Q: The target is type II secretion system protein I from Serratia marcescens: MRSLSAIEAKTVALWVADNQLTLLQLDPRPPTLAWHSGTTVMAGETWHWRYRGRETSDAGMRAIAIEVRRDPQDRNALVEMLTYRALP

The starting binder is an antibody Fv: VH: QVQLQQSGGGLVQPGGSMKIFCAASGFTFSDYWMDWVRQSPEKGLEWVAEIQTARQGSETYYAESVKGRFTITRDDSKSRMSLQMNSLRAEDTGIYYCSGDHDGKFYWGQGTTVTVSS VL: DIQLTQTPLSLPVSLGDQASISCRSSQSLELSEGDNRLHWYLQKPGQSPKLLIYKASNRASGVPDRFSGSGSGTDFTLKISSVEAEDLGVYFCSQSKQPLTFGGGTKLEIK

In silico complex, binder last:
């Protein structure tokens, strides 16, 4: 298995996060406030992501936060992203 | 000035319980991951527990040696963190420091001594 | 667990000497390019650890210019260009890439 450089890893992690956020925007059910975890294989490696919903000051909107890690034991995510979606 | 002021501690018998506290001032406490780190002559500096921010769901993590016995909590409205320690053992003896982490910048409290001895 | 090995364990110096302390990690501490989660502390007797250098090379507020940190990945160095009496004590490296671990310490002391 080929190891990615630190520069390559962050770029791939961003793609993983963006793909997951896109899927979450398409899901008719908004995410709950609890963390949900999973993995994605991309660029020959397994990436560990987790996401959660966060309340906003707008009752019609839910924030979605996602974290992506190369190593699931890392304290800090390699990438953190935040987006918003309307609630039904 | 940034300050982490600790309180609690003292002597306790094996199997006993104790709660120690950390109060923060001079910074936005809710932005900081908070940790407990203990120090003993035998093991040096040893991480004990961590509680992350509300933005991250206030997730808690424990060293294997204290899982199930210790509970870390935070109250952001009071800028305060605590560690409840149950079923204490002699090897839990040491100086306990609270520490706050914001993007690798760590601030430390003055330490409080916990002695577990018959 | 990420293990940190410091060398030397004891570093006797004369005031005005340059001092160099090494910390080796069992695995890379690089989270992303240029972001190495390795930190340096000084602990004086009866006091808590005081942050000197964070993320390998950044001096903490109020830390004199004579302190510098370098390295990446698994090998890190703290240098003191001209040791002063107030610099004596025990130096620790610590990593925060994963659950916190600490080096065993290096005692900087007068010959």
């Amino acid at each position: 298995m080929r190891s990615l450089s630190a520069i390559e890893a962050k770029t791939v992690a961003l793609w993983v996060a963006d793909n997951q956020l896109t899927l979450l925007q398409l899901d008719p059910r908004p995410p709950t406030l609890a963390w949900h975890s999973g993995t994605t294989v991309m660029a020959g490696e397994t990436w560990h992501w987790r996401y959660r919903g966060r309340e906003t000051s707008d009752a019609g909107m839910r924030a979605i936060a996602i974290e992506v890690r190369r190593d699931p034991q890392d304290r800090n995510a390699l990438v953190e992203m935040l987006t918003y979606r309307a609630l039904p | 000035q940034v300050q982490l002021q600790q309180s609690g501690g003292g002597l306790v018998q094996p199997g006993g319980s104790m709660k120690i506290f950390c109060a923060a001032s001079g910074f936005t406490f809710s932005d900081y991951w908070m940790d407990w780190v203990r120090q003993s002559p035998e093991k040096g500096l040893e991480w004990v527990a961590e509680i992350q921010t509300a933005r991250q769901g206030s997730e808690t993590y424990y060293a294997e040696s204290v899982k199930g016995r210790f509970t870390i909590t935070r109250d952001d409205s009071k800028s305060r963190m605590s560690l409840q320690m149950n079923s204490l053992r002699a090897e839990d003896t040491g100086i306990y420091y609270c520490s706050g982490d914001h993007d690798g910048k760590f601030y430390w409290g003055q330490g409080t001594t916990v002695t577990v001895s018959s | 667990d990420i293990q940190l090995t410091q060398t030397p364990l004891s570093l006797p110096v004369s005031l005005g000497d340059q001092a160099s302390i090494s910390c080796r990690s069992s695995q890379s501490l690089e989270l992303s390019e240029g972001d190495n989660r390795l930190h340096w502390y000084l602990q004086k007797p009866g006091q808590s650890p005081k942050l000197l250098i964070y993320k390998a090379s950044n001096r903490a507020s109020g830390v004199p210019d004579r302190f510098s940190g370098s390295g990446s990945g698994t090998d890190f160095t703290l240098k003191i260009s001209s040791v002063e009496a107030e610099d004596l004590g025990v130096y620790f490296c610590s990593q925060s890439k994963q659950p916190l671990t600490f080096g065993g310490g290096t005692k900087l002391e007068i010959k």

How does it sit?

A: Structures and binding effects alike are computed here, not measured. Numbering is sequential along each chain; H: and L: mark the antibody's heavy and light chains, and unprefixed residues are the target's.

The Fv surrounds a target loop whose Arg75 forms salt bridges with H:Asp35, H:Glu50 and H:Asp101. CDR-L3 holds the neighbouring Asp71, Gln73 and Asp74. CDR-H2 reaches Trp35 and the strands bearing Arg52, Arg54 and Glu80, while CDR-L1 touches Asn76 and helical Ile7. Each trial modifies the incumbent, the best design so far, and is compared with it.

Q: Is H:Q56D + H:F106Q + L:S32L a stronger or weaker binder?

A: Weaker, by prediction. H:Asp56 keeps the backbone hydrogen bond to Trp35 but brings a negative charge near Glu67, probably a repulsion. H:Gln106 loses a faint contact with Arg75. L:Leu32 gains packing on Lys10 and Leu78, evidently too little to compensate.

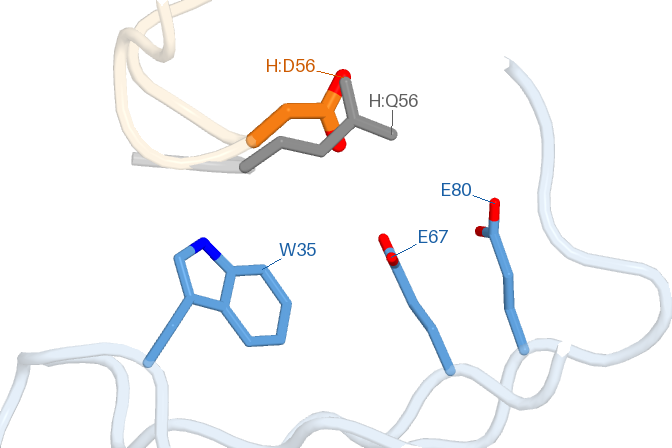
H:Q56D near Trp35, Glu67 and Glu80, with the old side chain gray, the new one orange and target residues blue. Here and below, any dashes link polar atoms that lie close in one sampled model; the text follows the consensus of the predictions, so the two can differ.

Q: Will H:W33I + H:F106S engage the target more strongly?

A: No, less strongly in the model. H:Trp33 packs on Arg75 and Asn76, whereas isoleucine reaches only Arg75, and H:Ser106 makes no steady contact. Removing two aromatic rings beside the arginine may outweigh a new salt bridge from H:Glu59 to Arg50.

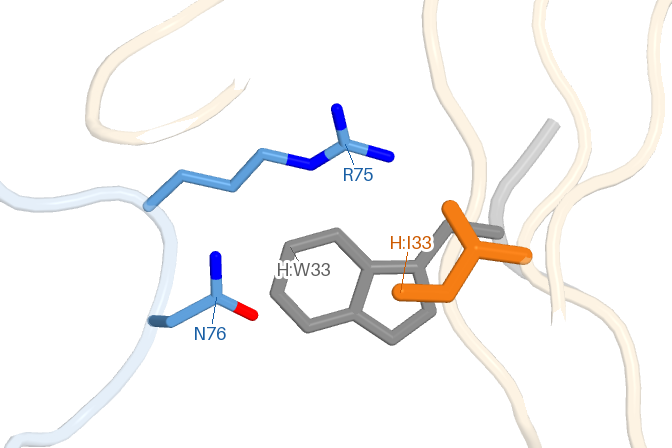
H:W33I with Arg75 and Asn76.

Q: What does H:R55S + L:R37Q do to affinity?

A: Predicted affinity stays about the same. H:Ser55 gives up the Glu80 salt bridge and Arg54 packing but keeps the backbone hydrogen bond to Arg52. L:Gln37 loses the hydrogen bond to Asn76. Both arginines seem dispensable, although the tie leaves the incumbent in place.

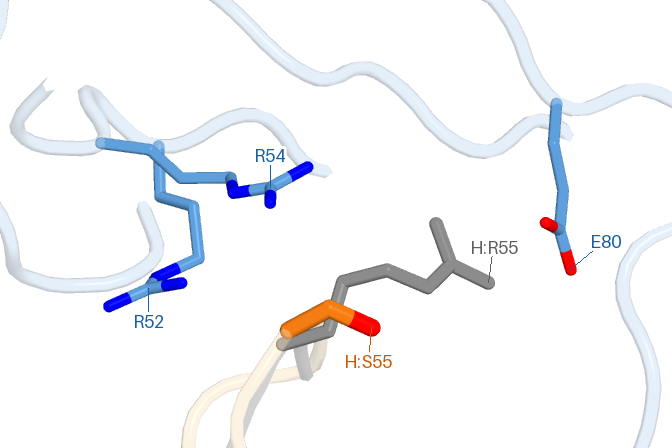
H:R55S with Arg52, Arg54 and Glu80.

Q: How does H:R55P + L:Q98E alter the interaction?

A: The predicted interaction is greatly diminished, with no reliable pose to inspect. Proline lacks an amide hydrogen and restricts the backbone, which could disrupt the bond to Arg52. Glutamate puts a negative charge where L:Gln98 hydrogen-bonds to Asp71 and Asp74. Either could be responsible.

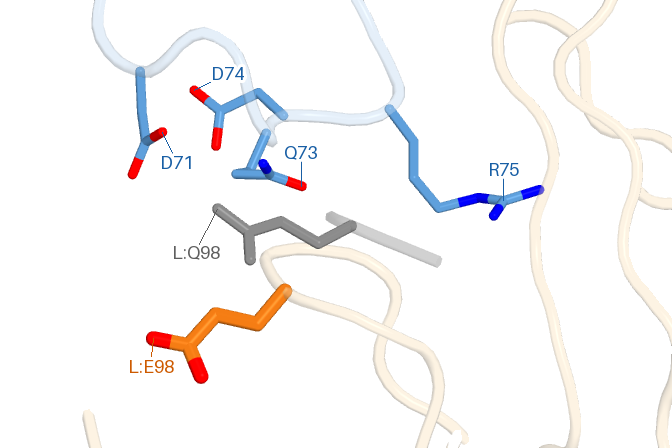
L:Q98E with Asp71, Gln73, Asp74 and Arg75.

Q: Is H:F106Q + L:Q98R stronger or weaker than the incumbent?

A: It is predicted to be weaker. L:Arg98 looks well matched, forming salt bridges with Asp71 and Asp74 and hydrogen bonds with Gln73. But Arg75 loses both its light touch from H:Phe106 and its salt bridge to H:Asp101, which may matter more.

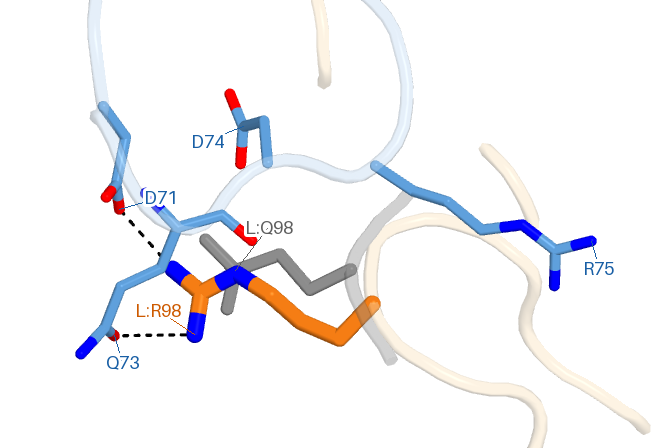
L:Q98R with Asp71, Gln73, Asp74 and Arg75.

Q: Will H:D101E + H:F106W hold the target more strongly?

A: No, about as strongly in the model, so neither mutation is kept. The longer H:Glu101 still pairs with Arg75, and H:Trp106 packs on the arginine that phenylalanine only grazes. Preserving an acid and an aromatic ring here appears tolerated.

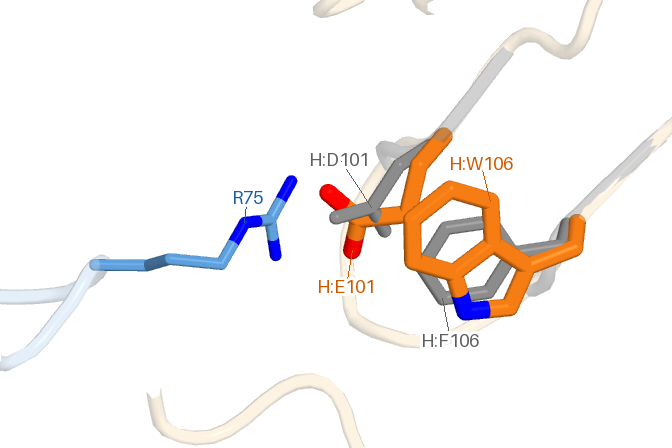
H:D101E + H:F106W beside Arg75.

Q: What happens to affinity with H:R55E + H:D101G + L:L100G?

A: Predicted affinity falls sharply, and the pose is uncertain. The glycines remove an Arg75 salt bridge and a slight leucine contact with the same residue. H:Glu55 also reverses a charge that pairs with Glu80. These possible costs cannot be separated.

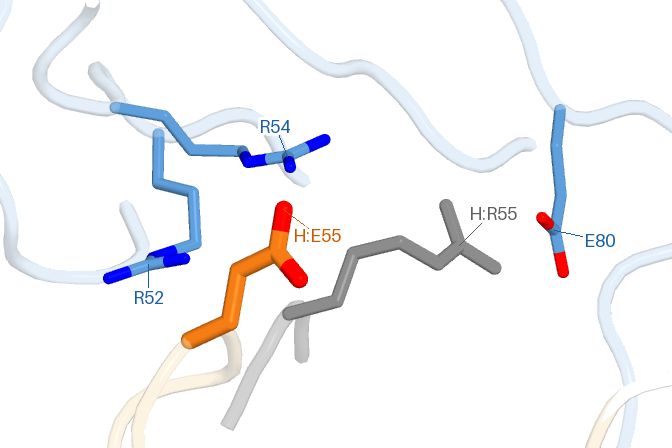
H:R55E laid onto the earlier design's pose, with Arg52, Arg54 and Glu80.

Q: How does H:D35E + H:G57D + L:R37S change the interaction?

A: It is diminished in the model. H:Glu35 retains the Arg75 salt bridge, and H:Asp57 adds one to Arg52. However, the backbone hydrogen bonds from H:Arg55 to Arg52 and H:Gln56 to Trp35 disappear, and L:Ser37 lets go of Asn76. The new charge pair may come at the price of displacing CDR-H2.

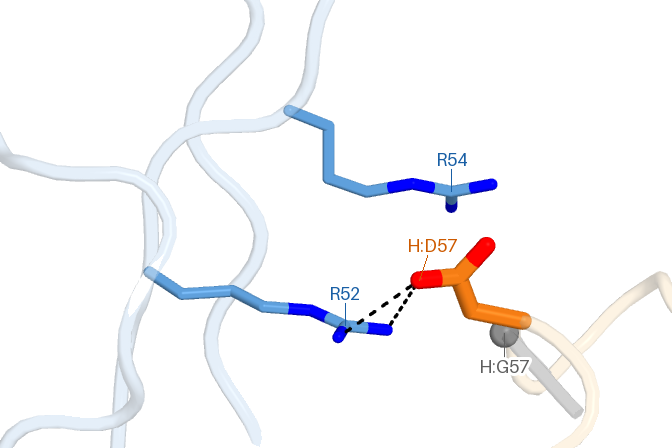
H:G57D with Arg52 and Arg54, the old binder laid onto the new pose.

Q: Is H:D101S + L:S32T + L:S96N a stronger or weaker binder?

A: Much weaker, by prediction, and no dependable pose emerges. H:Ser101 cannot form a salt bridge with Arg75, and L:Asn96 enlarges a residue whose backbone bonds to that arginine. L:Ser32 only brushes Ala6 and Leu78, so suspicion falls mainly on the Arg75 pocket.

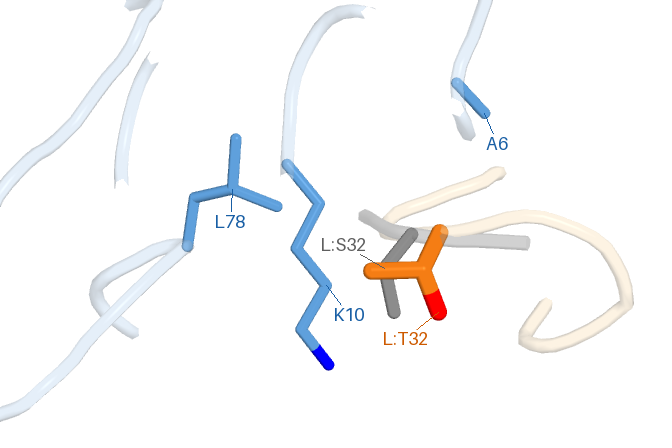
L:S32T laid onto the earlier design's pose, with Ala6, Lys10 and Leu78.

Q: Will H:G57A + L:Q98K engage the target more strongly?

A: Yes, the model has it binding more strongly, and it becomes the incumbent. L:Lys98 trades glutamine's hydrogen bonds for a salt bridge to Asp71 and still packs on Gln73. H:Ala57 packs on Arg52, which glycine hardly reaches. H:Glu59 also pairs with Arg50, though H:Gln56 loses its bond to Trp35. Unlike in the L:Q98R trial, the positive charge arrives with the Arg75 salt bridges intact, which may explain the difference.

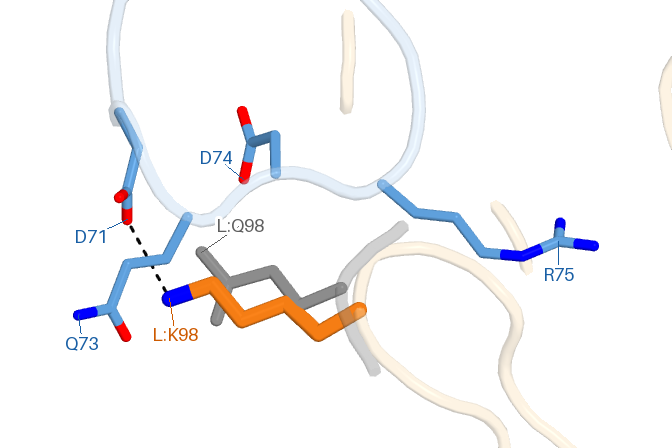
L:Q98K with Asp71, Gln73, Asp74 and Arg75.

Q: What does H:Q56K + L:P99R do to affinity?

A: It raises predicted affinity, and both mutations carry forward. Where glutamine now makes only glancing contacts, H:Lys56 forms salt bridges with Glu67 and Glu80, packs on Trp35 and restores the backbone bond to it. H:Arg55 gives up Glu80. L:Arg99, like the proline, has no steady target contact, so lysine is the likelier contributor, suiting the acidic patch where aspartate looked unwelcome.

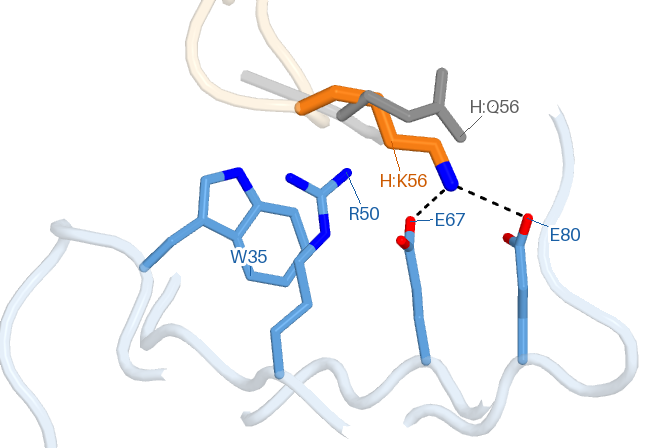
H:Q56K with Trp35, Arg50, Glu67 and Glu80.

Q: How does H:R55K + L:E33D affect the interaction?

A: The computed interaction is greatly diminished. H:Lys55 keeps arginine's contacts with Arg52 and Arg54, while the shorter L:Asp33 no longer reaches Ile7. The salt bridges from H:Glu59 to Arg50 and L:Lys97 to Asp74 also vanish. The contacts do not fully explain why such conservative changes cost so much.

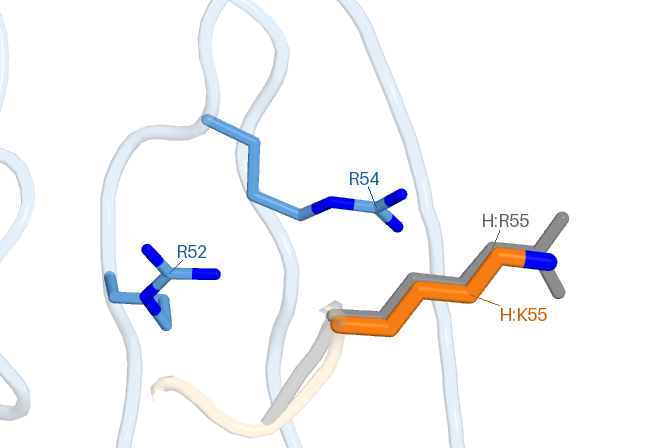
H:R55K with Arg52 and Arg54.

Q: Is H:E59K + L:L31F + L:S96I stronger or weaker?

A: Far weaker in the prediction, with no trustworthy pose. H:Lys59 would face Arg50 with a like charge, replacing a salt bridge. The other mutations add bulk where L:Leu31 packs on Asn76 and L:Ser96 skims Arg75 and Asn76, possibly crowding the target loop.

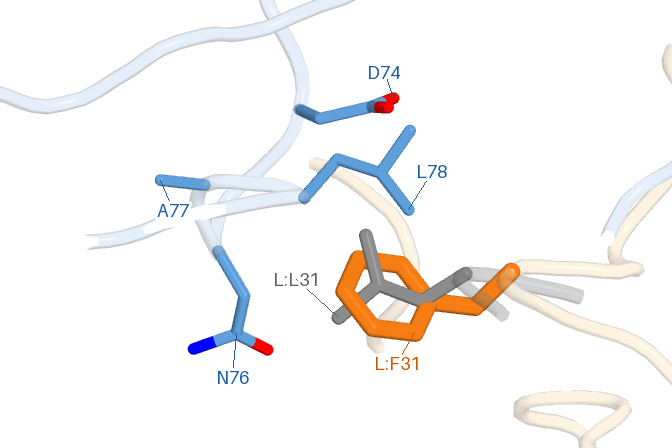
L:L31F with Asp74, Asn76, Ala77 and Leu78.

Q: Will H:W33I + H:K56Q + L:R37D bind more strongly?

A: No, it is expected to bind far less strongly. H:Gln56 keeps the backbone bond to Trp35 but forfeits both salt bridges, although H:Arg55 recovers Glu80. L:Asp37 loses the Asn76 hydrogen bond, and H:Ile33 scarcely contacts Arg75. This supports lysine at H:56 without isolating it.

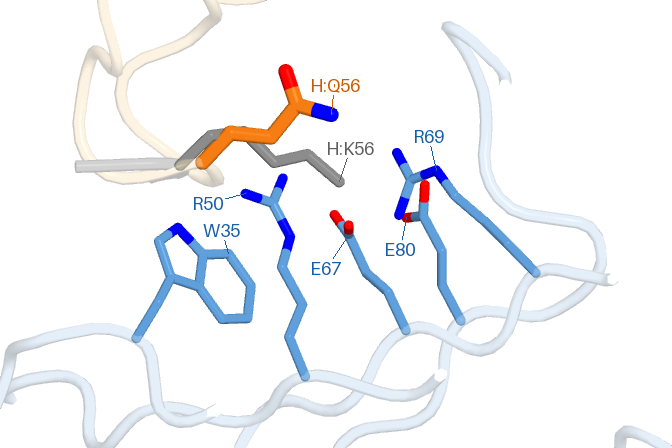
H:K56Q with Trp35, Arg50, Glu67, Arg69 and Glu80.

Q: What does H:W33T + H:R55H + L:E33P do to affinity?

A: Predicted affinity rises, making this the incumbent. H:His55 keeps the Arg52 backbone bond and hydrogen-bonds to Arg54, plausibly relieving repulsion between two arginines. L:Pro33 packs on Ala6 as well as Ile7, a nonpolar match to the helix. H:Thr33 only grazes Arg75, but H:Phe106 now packs on it. Tryptophan at H:33 thus appears replaceable, though no single mutation can take the credit.

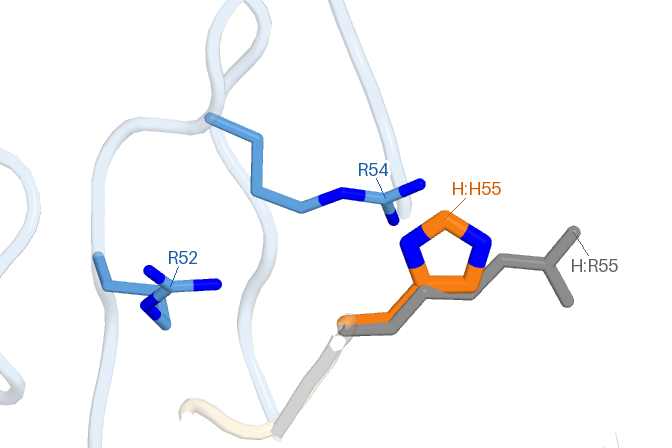
H:R55H with Arg52 and Arg54.

Q: How does H:Q52D + L:S96K alter the interaction?

A: It is greatly diminished in the model. Both positions are marginal contacts before and after, yet Arg75 loses its salt bridges to H:Asp35 and H:Asp101 and its packing with H:Phe106. A lysine beside this acidic pocket may compete with the target's arginine or displace it.

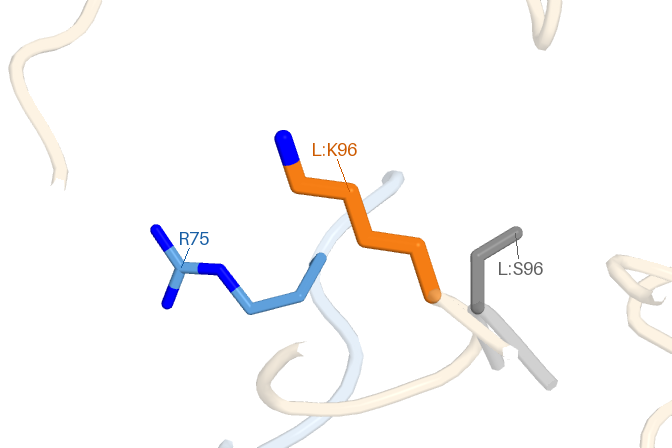
L:S96K beside Arg75.

Q: Is H:H55W + L:K97Y a stronger or weaker binder?

A: Much weaker, as predicted here. H:Trp55 adds packing on Leu82 but loses the hydrogen bond to Arg54. L:Tyr97 retains the backbone bond to Arg75 but cannot replace the Asp74 salt bridge, and L:Lys98 loses packing on Asp71 and Gln73. Aromatic bulk seems a poor trade for these polar contacts.

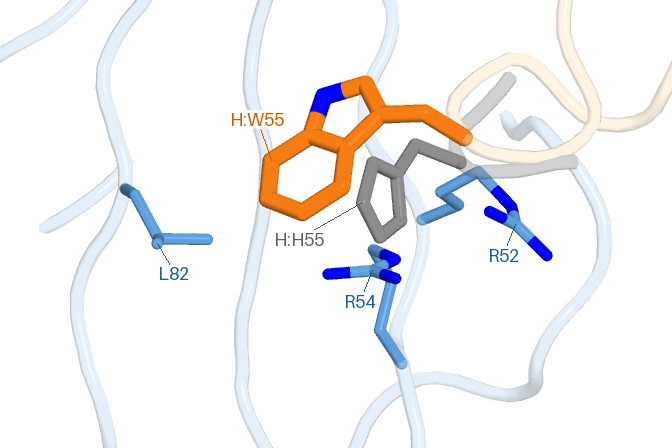
H:H55W with Arg52, Arg54 and Leu82.

Q: Which design is best overall?

A: The one carrying H:W33T + H:R55H + H:Q56K + H:G57A + L:E33P + L:Q98K + L:P99R, predicted to bind far better than the start, with a confidently modelled interface.

Its sequence is: VH: QVQLQQSGGGLVQPGGSMKIFCAASGFTFSDYTMDWVRQSPEKGLEWVAEIQTAHKASETYYAESVKGRFTITRDDSKSRMSLQMNSLRAEDTGIYYCSGDHDGKFYWGQGTTVTVSS VL: DIQLTQTPLSLPVSLGDQASISCRSSQSLELSPGDNRLHWYLQKPGQSPKLLIYKASNRASGVPDRFSGSGSGTDFTLKISSVEAEDLGVYFCSQSKKRLTFGGGTKLEIK

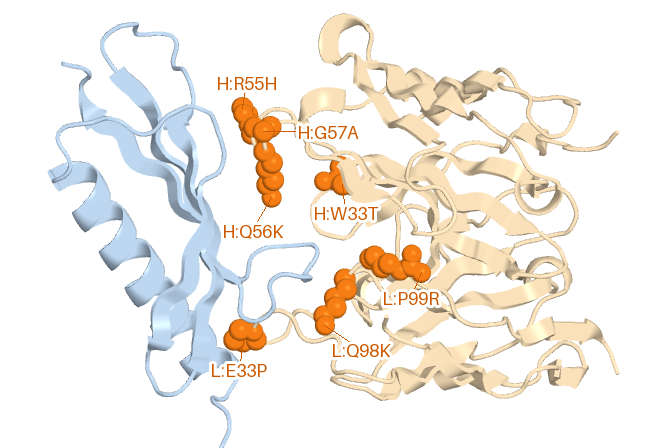
The final complex, with the target pale blue, the binder pale orange and side chains that differ from the start as orange spheres.

Q: What does this target want from a binder?

A: The predictions favor an acidic pocket for Arg75, built from H:Asp35, H:Glu50 and H:Asp101 and lined by an aromatic at H:106 and by L:Leu100. Around it they favor complementary charges: lysines at L:97 and L:98 for Asp74 and Asp71, lysine at H:56 for Glu67 and Glu80, and glutamate at H:59 for Arg50. The best design also keeps backbone bonds to Arg52 and Trp35, with histidine at H:55 against Arg54 and compact nonpolar residues at H:57 and L:33.

They disfavor removing the acid at H:101 or the ring at H:106, enlarging L:Ser96, putting acids at H:56 or L:98, and gaining peripheral contacts at the expense of Arg75. Because every trial combines mutations, these preferences for individual positions remain inferences.